# Mutants of a minibinder against a Xylella fastidiosa phage-related protein

The target is a phage-related protein from Xylella fastidiosa.

Target sequence: MKSENDNADYSIILSQLRIARLFGHNLLVLKDNSGKLISEIDGLATSKNGETKPVGYLPSDRLKAFEFKSALLYKSSQAQIALINANKEICLNKWNVALNAITLINTKNLPYPIFGLGKNSNSVTSTLIRCMDLHEPQIPSGGIAPFSGEILLSEAEIEKLQSALISR

Starting binder sequence: FNFDYDIDEVKEYYPDDELYEAFEEIFEFFKELENGELEESEEELLKKFLKKRKKFMKLYEKR

In silico complex, binder last:
């Protein structure tokens, strides 16, 4: 039973880049109905000068989230799984909640835990999935993604982000 | 990603010789992981990383 939007769905995909062949870096991508990447979101360690890093190692490093309008770290060969396949409106509404969550996370100016032992970029991704009200599955053939599943926003903050969709 | 760092910047935060050497050990480990074909399992490599980080943090917290 397909809707009139079933010509091809948009999708939000959880994908894993392997760093140093050992650590998983989980990231999100939005693809359109032809499978073209529209957007990528990553949590990244960020220097005091705003430069992104593969890992934070200085007390001045911060955990920030970024949207990119083209592939930055994503490759179709990565271990990955669709979080949702749905029509354009549903996927774009979910993605917009994630973008609003990025703004809130960045406002907190969170320290990056030195060498990633603590809530890190994987926690950004898990937080965004939670904000979008999506289930976070295990990535097939994925490796260790330290601190995935950890949440950076309070329940009240998440509820506020989710209720903003209703106003529009 | 580039695993290089600015030596002067790092020494600004980690100036003690023992502390800086512990920092270097972690980055050399990352370079080995990235460049070399290590035979250990992921679990064993993770344990090695955690041991090196623990050593670094102990020195850092003592300063």
């Amino acid at each position: 039973m397909k809707s009139e939007n079933d010509n091809a769905d948009y999708s939000i995909i959880l994908s894993q880049l392997r760093i140093a062949r050992l650590f998983g870096h989980n990231l999100l991508v939005l693809k359109d109905n032809s499978g073209k990447l529209i957007s990528e979101i990553d949590g990244l360690a960020t220097s005091k000068n705003g430069e992104t890093k593969p890992v934070g190692y200085l007390p001045s490093d911060r955990l920030k989230a970024f949207e990119f309008k083209s592939a930055l770290l994503y490759k179709s060969s990565q271990a990955q799984i669709a979080l949702i396949n749905a029509n354009k409106e549903i996927c774009l509404n979910k993605w917009n909640v994630a973008l609003n969550a990025i703004t809130l996370i960045n406002t907190k100016n969170l320290p990056y835990p030195i060498f990633g032992l603590g809530k890190n970029s994987n926690s950004v991704t898990s937080t965004l999935i939670r904000c979008m009200d999506l289930h976070e599955p295990q990535i097939p053939s994925g490796g260790i993604a330290p601190f995935s599943g950890e949440i950076l926003l309070s329940e009240a903050e998440i509820e506020k982000l989710q209720s903003a969709l209703i106003s529009r | 990603f580039n695993f290089d760092y600015d030596i002067d910047e790092v020494k600004e935060y980690y100036p003690d010789d023992e502390l800086y050497e512990a920092f270097e050990e972690i980055f050399e480990f990352f370079k080995e992981l990235e460049n070399g074909e290590l035979e250990e399992s992921e679990e064993e490599l993770l344990k090695k990383f955690l041991k090196k980080r623990k050593k670094f943090m102990k020195l850092y917290e003592k300063r």

All structures and outcomes here are computed predictions, and real binding may differ.

## 1. Positions 13 and 23

The first mutant changes the binder from Y to Q at position 13 and F to L at position 23. Y13, in helix 1, contacts target L58, P59 and S60, hydrogen-bonding to the last; binder F23, in helix 2, rests on target Y57 and F115. The mutant scores below the parent sequence, here the starting design. Both replacements keep their partners, but binder F49 loses target F115 and L117. Either missing ring could be responsible.

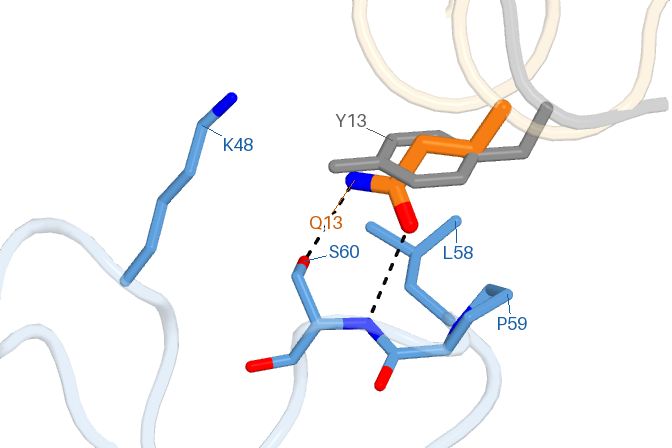
Y to Q at position 13 near target L58, P59 and S60, with the old side chain gray, the new one orange and target residues blue. The close-ups each come from a single predicted structure, whose polar contacts are dashed; only those that persist from model to model count as bonds in the text.

## 2. Position 27

Binder F27, in helix 2, lies against target Y57 and F115. With F to M at position 27, the design scores above the parent sequence and replaces it. M27 retains both partners, while binder F3 and F30 gain target V55. Flexible methionine may let the neighboring rings settle more closely.

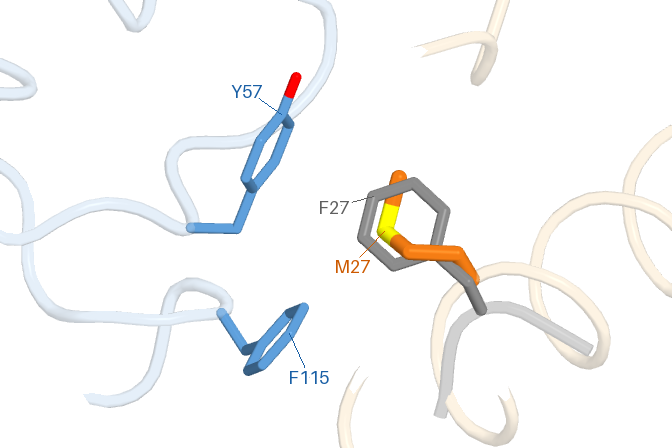
F to M at position 27, with target Y57 and F115.

## 3. Position 14

The mutation is Y to R at position 14, a binder loop site where tyrosine hydrogen-bonds to the target's Y57 backbone and touches its L58 and P59. The result scores far below the parent sequence. R14 finds no stable partner, and binder Y13 loses its hydrogen bond to target S60. The tyrosine probably anchors this region by combining nonpolar packing with a well-placed hydroxyl.

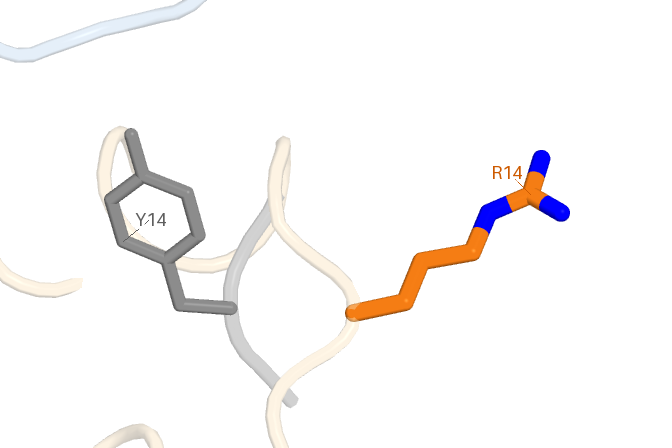
Y to R at position 14, with the old binder superimposed on the new pose.

## 4. Position 56

In helix 3, binder F56 contacts target F115. Changing F to L at position 56 leaves the design about level with the parent sequence, which is retained. Leucine reaches the same ring, suggesting that an aliphatic side chain suffices.

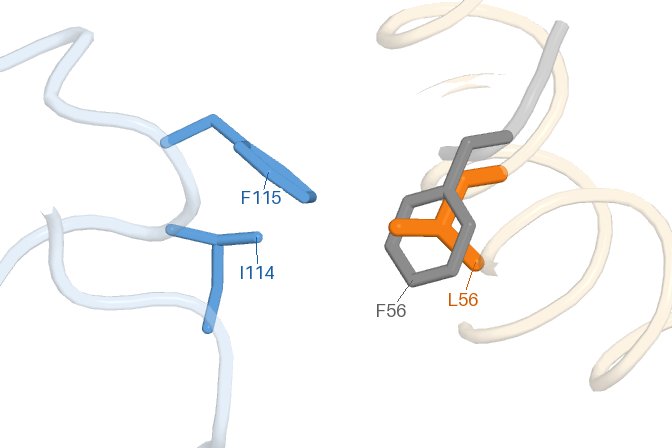
F to L at position 56, with target I114 and F115.

## 5. Positions 33 and 40

This mutant combines L to F at position 33 with E to Q at position 40. Binder L33, in helix 2, sits against target A20 and L22, and the backbone of loop residue E40 hydrogen-bonds to target R21. Together they score below the parent sequence. F33 only grazes target A20 and R21, and Q40 makes no lasting contact. The ring may fit poorly, though the pairing leaves the cause open.

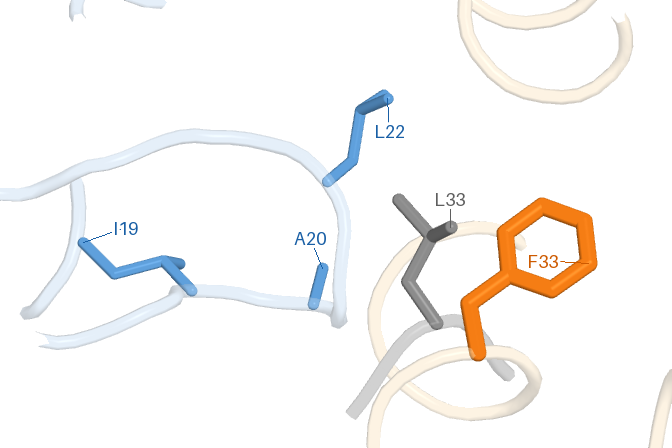
L to F at position 33, with target I19, A20 and L22.

## 6. Positions 23 and 40

The binder receives F to Q at position 23, replacing the ring against target Y57 and F115, and E to K at position 40, whose backbone bonds to target R21. The parent sequence scores above this mutant. Q23 keeps only target F115, and K40 disengages. A polar amide between aromatic rings and a positive charge near arginine are both plausible costs.

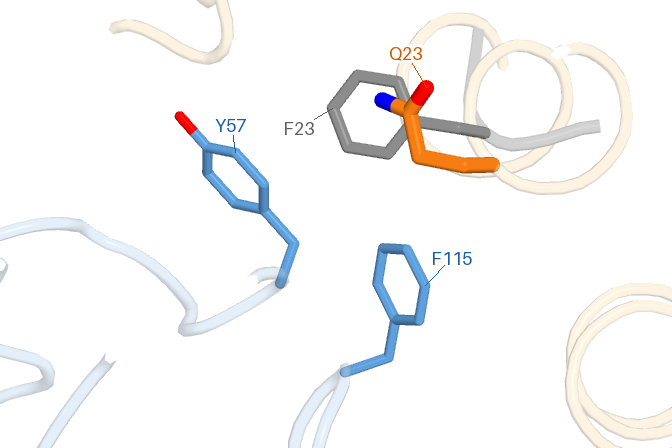
F to Q at position 23, with target Y57 and F115.

## 7. Positions 2 and 23

Here the mutations are N to D at position 2 and F to H at position 23. Binder N2 brushes target P54, while binder F23 meets target Y57 and F115. This pair scores far below the parent sequence. Both sites keep their contacts, but binder F49 separates from target F115 and L117. The smaller, more polar histidine may support the hydrophobic cluster poorly, although D2 could contribute.

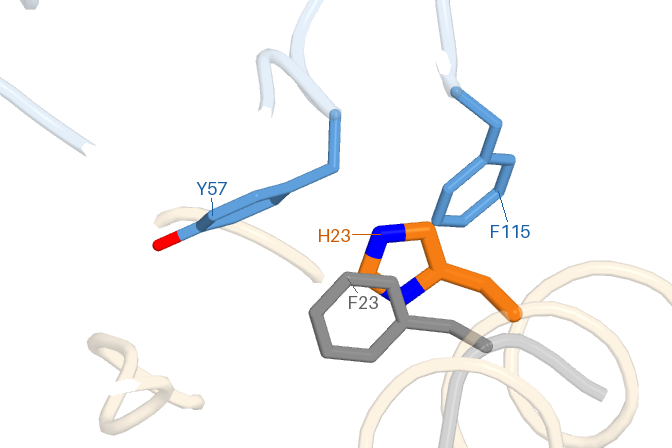
F to H at position 23, with target Y57 and F115.

## 8. Position 34

Binder E34, in helix 2, lightly touches target I19 and A20. After E to G at position 34, the design scores much like the parent sequence, which stays. Glycine still skims target A20, so the glutamate side chain seems to add little.

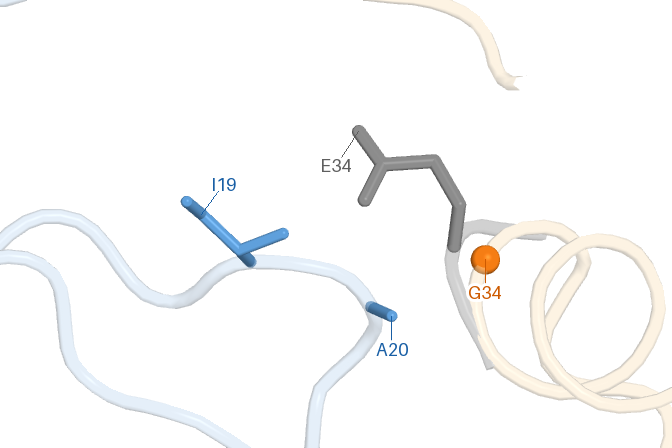
E to G at position 34, with target I19 and A20.

## 9. Position 38

L to F at position 38 alters a binder loop residue in marginal contact with target R21. The mutant ties roughly with the parent sequence and is set aside. F38 is equally peripheral, which may explain why the added bulk matters little.

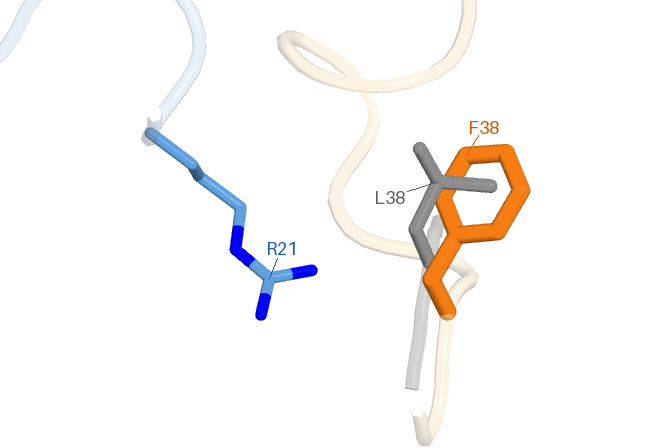
L to F at position 38, with target R21.

## 10. Positions 10 and 33

V to N at position 10 accompanies L to F at position 33. Binder V10, in helix 1, grazes target Y57 and L58; binder L33 contacts target A20 and L22. The mutant scores far below the parent sequence. Its placement on the target is too uncertain to assign contacts. Asparagine, polar and less suited to helices, may disturb the fold, but its effect cannot be separated from that of F33.

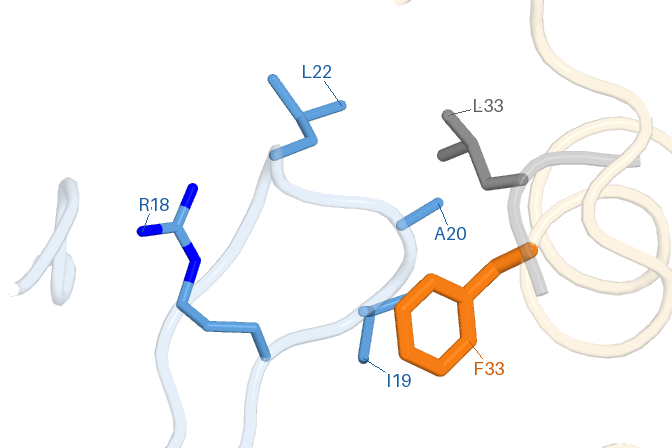
L to F at position 33, with the mutant superimposed on the earlier pose beside target R18, I19, A20 and L22.

## 11. Positions 26 and 42

Two binder side chains are shortened: I to V at position 26 and E to D at position 42. I26, in helix 2, touches target F115, and E42, in helix 3, forms a salt bridge with target R18. Scoring above the parent sequence, this mutant becomes the new parent. V26 keeps its partner, while D42 pairs with target R21 and touches target L22. Binder L45 also gains target R21, though binder F30 and F49 lose target F115. The shorter acid may draw helix 3 toward the target loop, but neither mutation is tested alone.

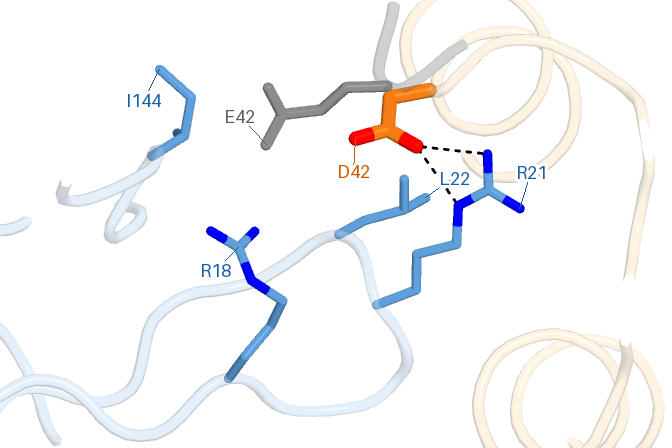
E to D at position 42, with target R18, R21, L22 and I144.

## 12. Position 40

E to Q at position 40 is now made alone, where the binder backbone hydrogen-bonds to target R21. It scores on a par with the parent sequence and is not kept. The bond persists, as is reasonable for a main-chain interaction.

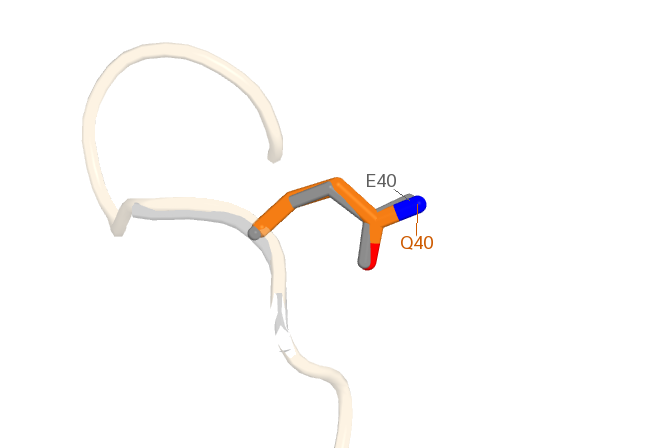
E to Q at position 40.

## 13. Position 1

The binder's N-terminal F1 lies among target L17, I19, P54 and L73. F to Y at position 1 scores about the same as the parent sequence, which remains in place. Y1 holds only target I19 and P54, suggesting that the other contacts are dispensable.

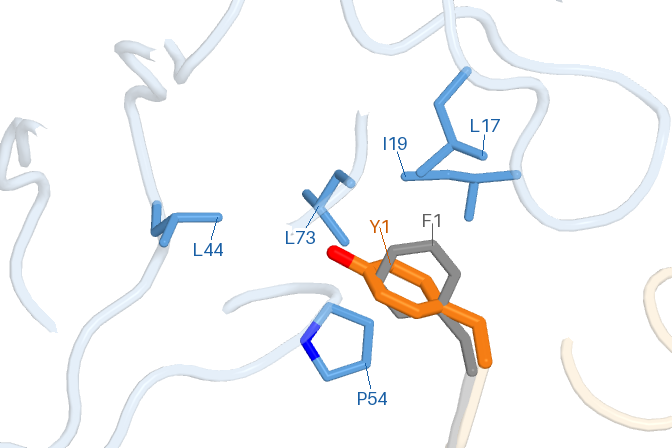
F to Y at position 1, with target L17, I19, L44, P54 and L73.

## 14. Position 33

L to F at position 33 is made singly, replacing the binder leucine against target A20 and L22. On its own, it scores below the parent sequence. F33 keeps both partners and adds target R21, but binder E34 loses target A20 and binder L45 loses target L22. The ring appears to crowd its neighbors, which may also have affected mutants 5 and 10.

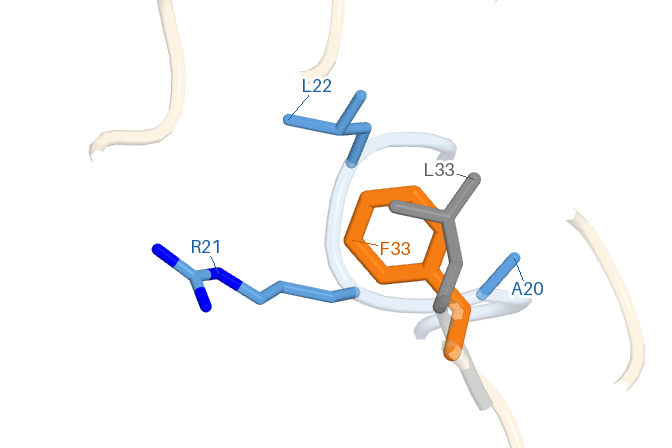
L to F at position 33, with target A20, R21 and L22.

## 15. Position 1

With F to M at position 1, the binder exchanges the ring that touches target L17, I19, P54 and L73. The design scores above the parent sequence and is carried forward. M1 contacts target I19 and P54, just as tyrosine does, so contacts alone do not explain the gain. A flexible, unbranched side chain may fit more easily.

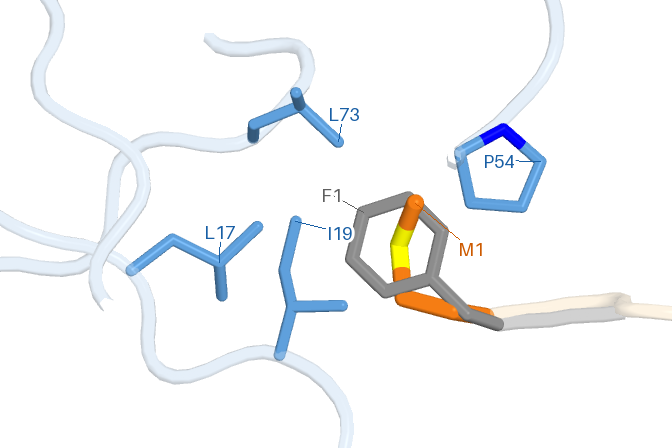
F to M at position 1, with target L17, I19, P54 and L73.

## 16. Position 42

Binder D42 forms a salt bridge with target R21 and touches target L22. Substituting D to F at position 42 gives a mutant that scores below the parent sequence. F42 reaches target L22 and I144, but the bridge disappears, as do the contacts of binder E40 and L45 with target R21. The acid probably holds that arginine in place for its neighbors.

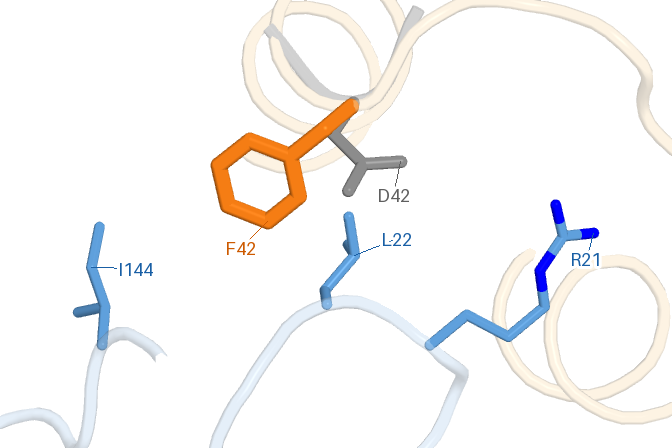
D to F at position 42, with target R21, L22 and I144.

## 17. Positions 30 and 40

F to L at position 30 is paired with E to D at position 40. Binder F30, in helix 2, spans target A20, F23, V55 and F115, and the binder's E40 backbone bonds to target R21. The pair scores close to the parent sequence and is not adopted. D40 preserves the bond, while L30 only brushes target A20, F23 and V55. The contacts do not explain why this looser packing is tolerated.

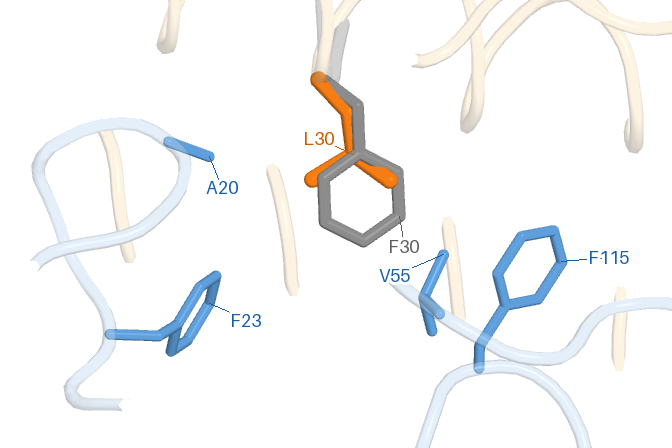
F to L at position 30, with target A20, F23, V55 and F115.

## 18. Positions 42 and 49

Helix 3 of the binder takes D to L at position 42 and F to L at position 49. D42 engages target R21 and L22, and F49 rests on target F23. The combination scores below the parent sequence. Both leucines keep these partners, but the salt bridge is gone and binder F30 loses target F23 and V55. The missing charge is a likely cause, as in mutant 16, though L49 may share the cost.

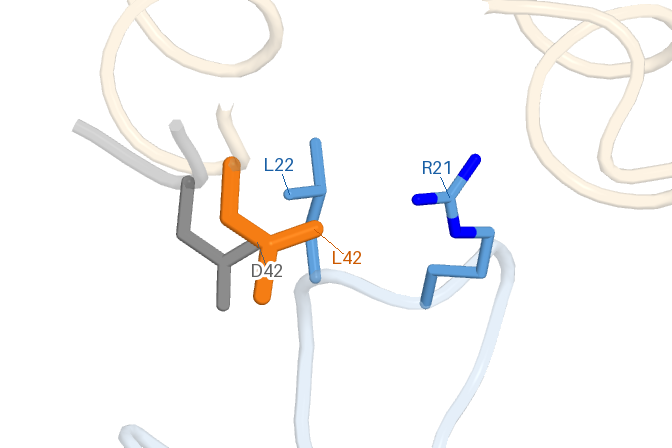
D to L at position 42, with target R21 and L22.

## 19. Positions 33 and 42

The mutations are L to V at position 33 and D to E at position 42. Both original binder residues touch target L22, with L33 also meeting target A20 and D42 bridging to target R21. Relative to the parent sequence, this mutant scores below. V33 contacts target A20 and R21, E42 returns to target R18, and neither reaches target L22. Valine may be too short, glutamate too long, or both.

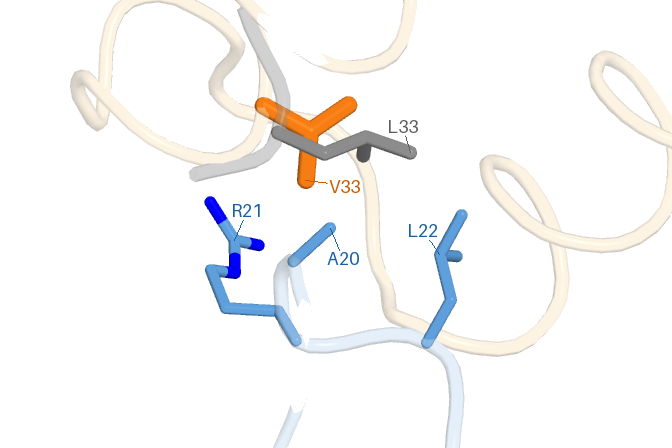
L to V at position 33, with target A20, R21 and L22.

## What the predictions favor

The best design is mutant 15, which scores far above the start. It carries F to M at position 1, I to V at position 26, F to M at position 27 and E to D at position 42.

Final binder sequence: MNFDYDIDEVKEYYPDDELYEAFEEVMEFFKELENGELEESDEELLKKFLKKRKKFMKLYEKR

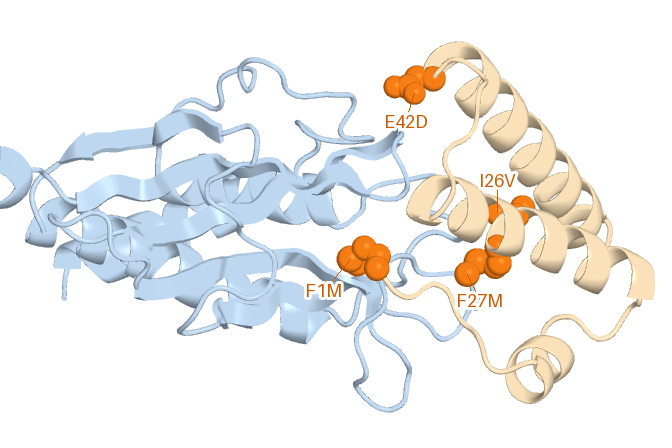
The final complex, with the target pale blue, the binder pale orange and side chains that differ from the start as orange spheres.

The predictions favor hydrophobic cover for target Y57 and F115, supplied by F at binder position 23, V at 26 and M at 27. Every mutant replacing binder F23 fares worse, though each carries a second mutation. Along target Y57 to S60, the binder's Y14 appears essential, supported by its Y13. Methionine is preferred to either ring tried at binder position 1, beside target I19 and P54.

At the target's A20 to L22 loop, the favored arrangement is a medium-sized leucine at binder position 33 and a short acid at 42 that pairs with target R21. Binder positions 34, 38 and 56 tolerate the substitutions tried, as do 30 and 40 for conservative changes. The predictions argue against arginine at binder position 14, polar residues at 23, a bulky ring at 33 and hydrophobic replacements for the acid at 42.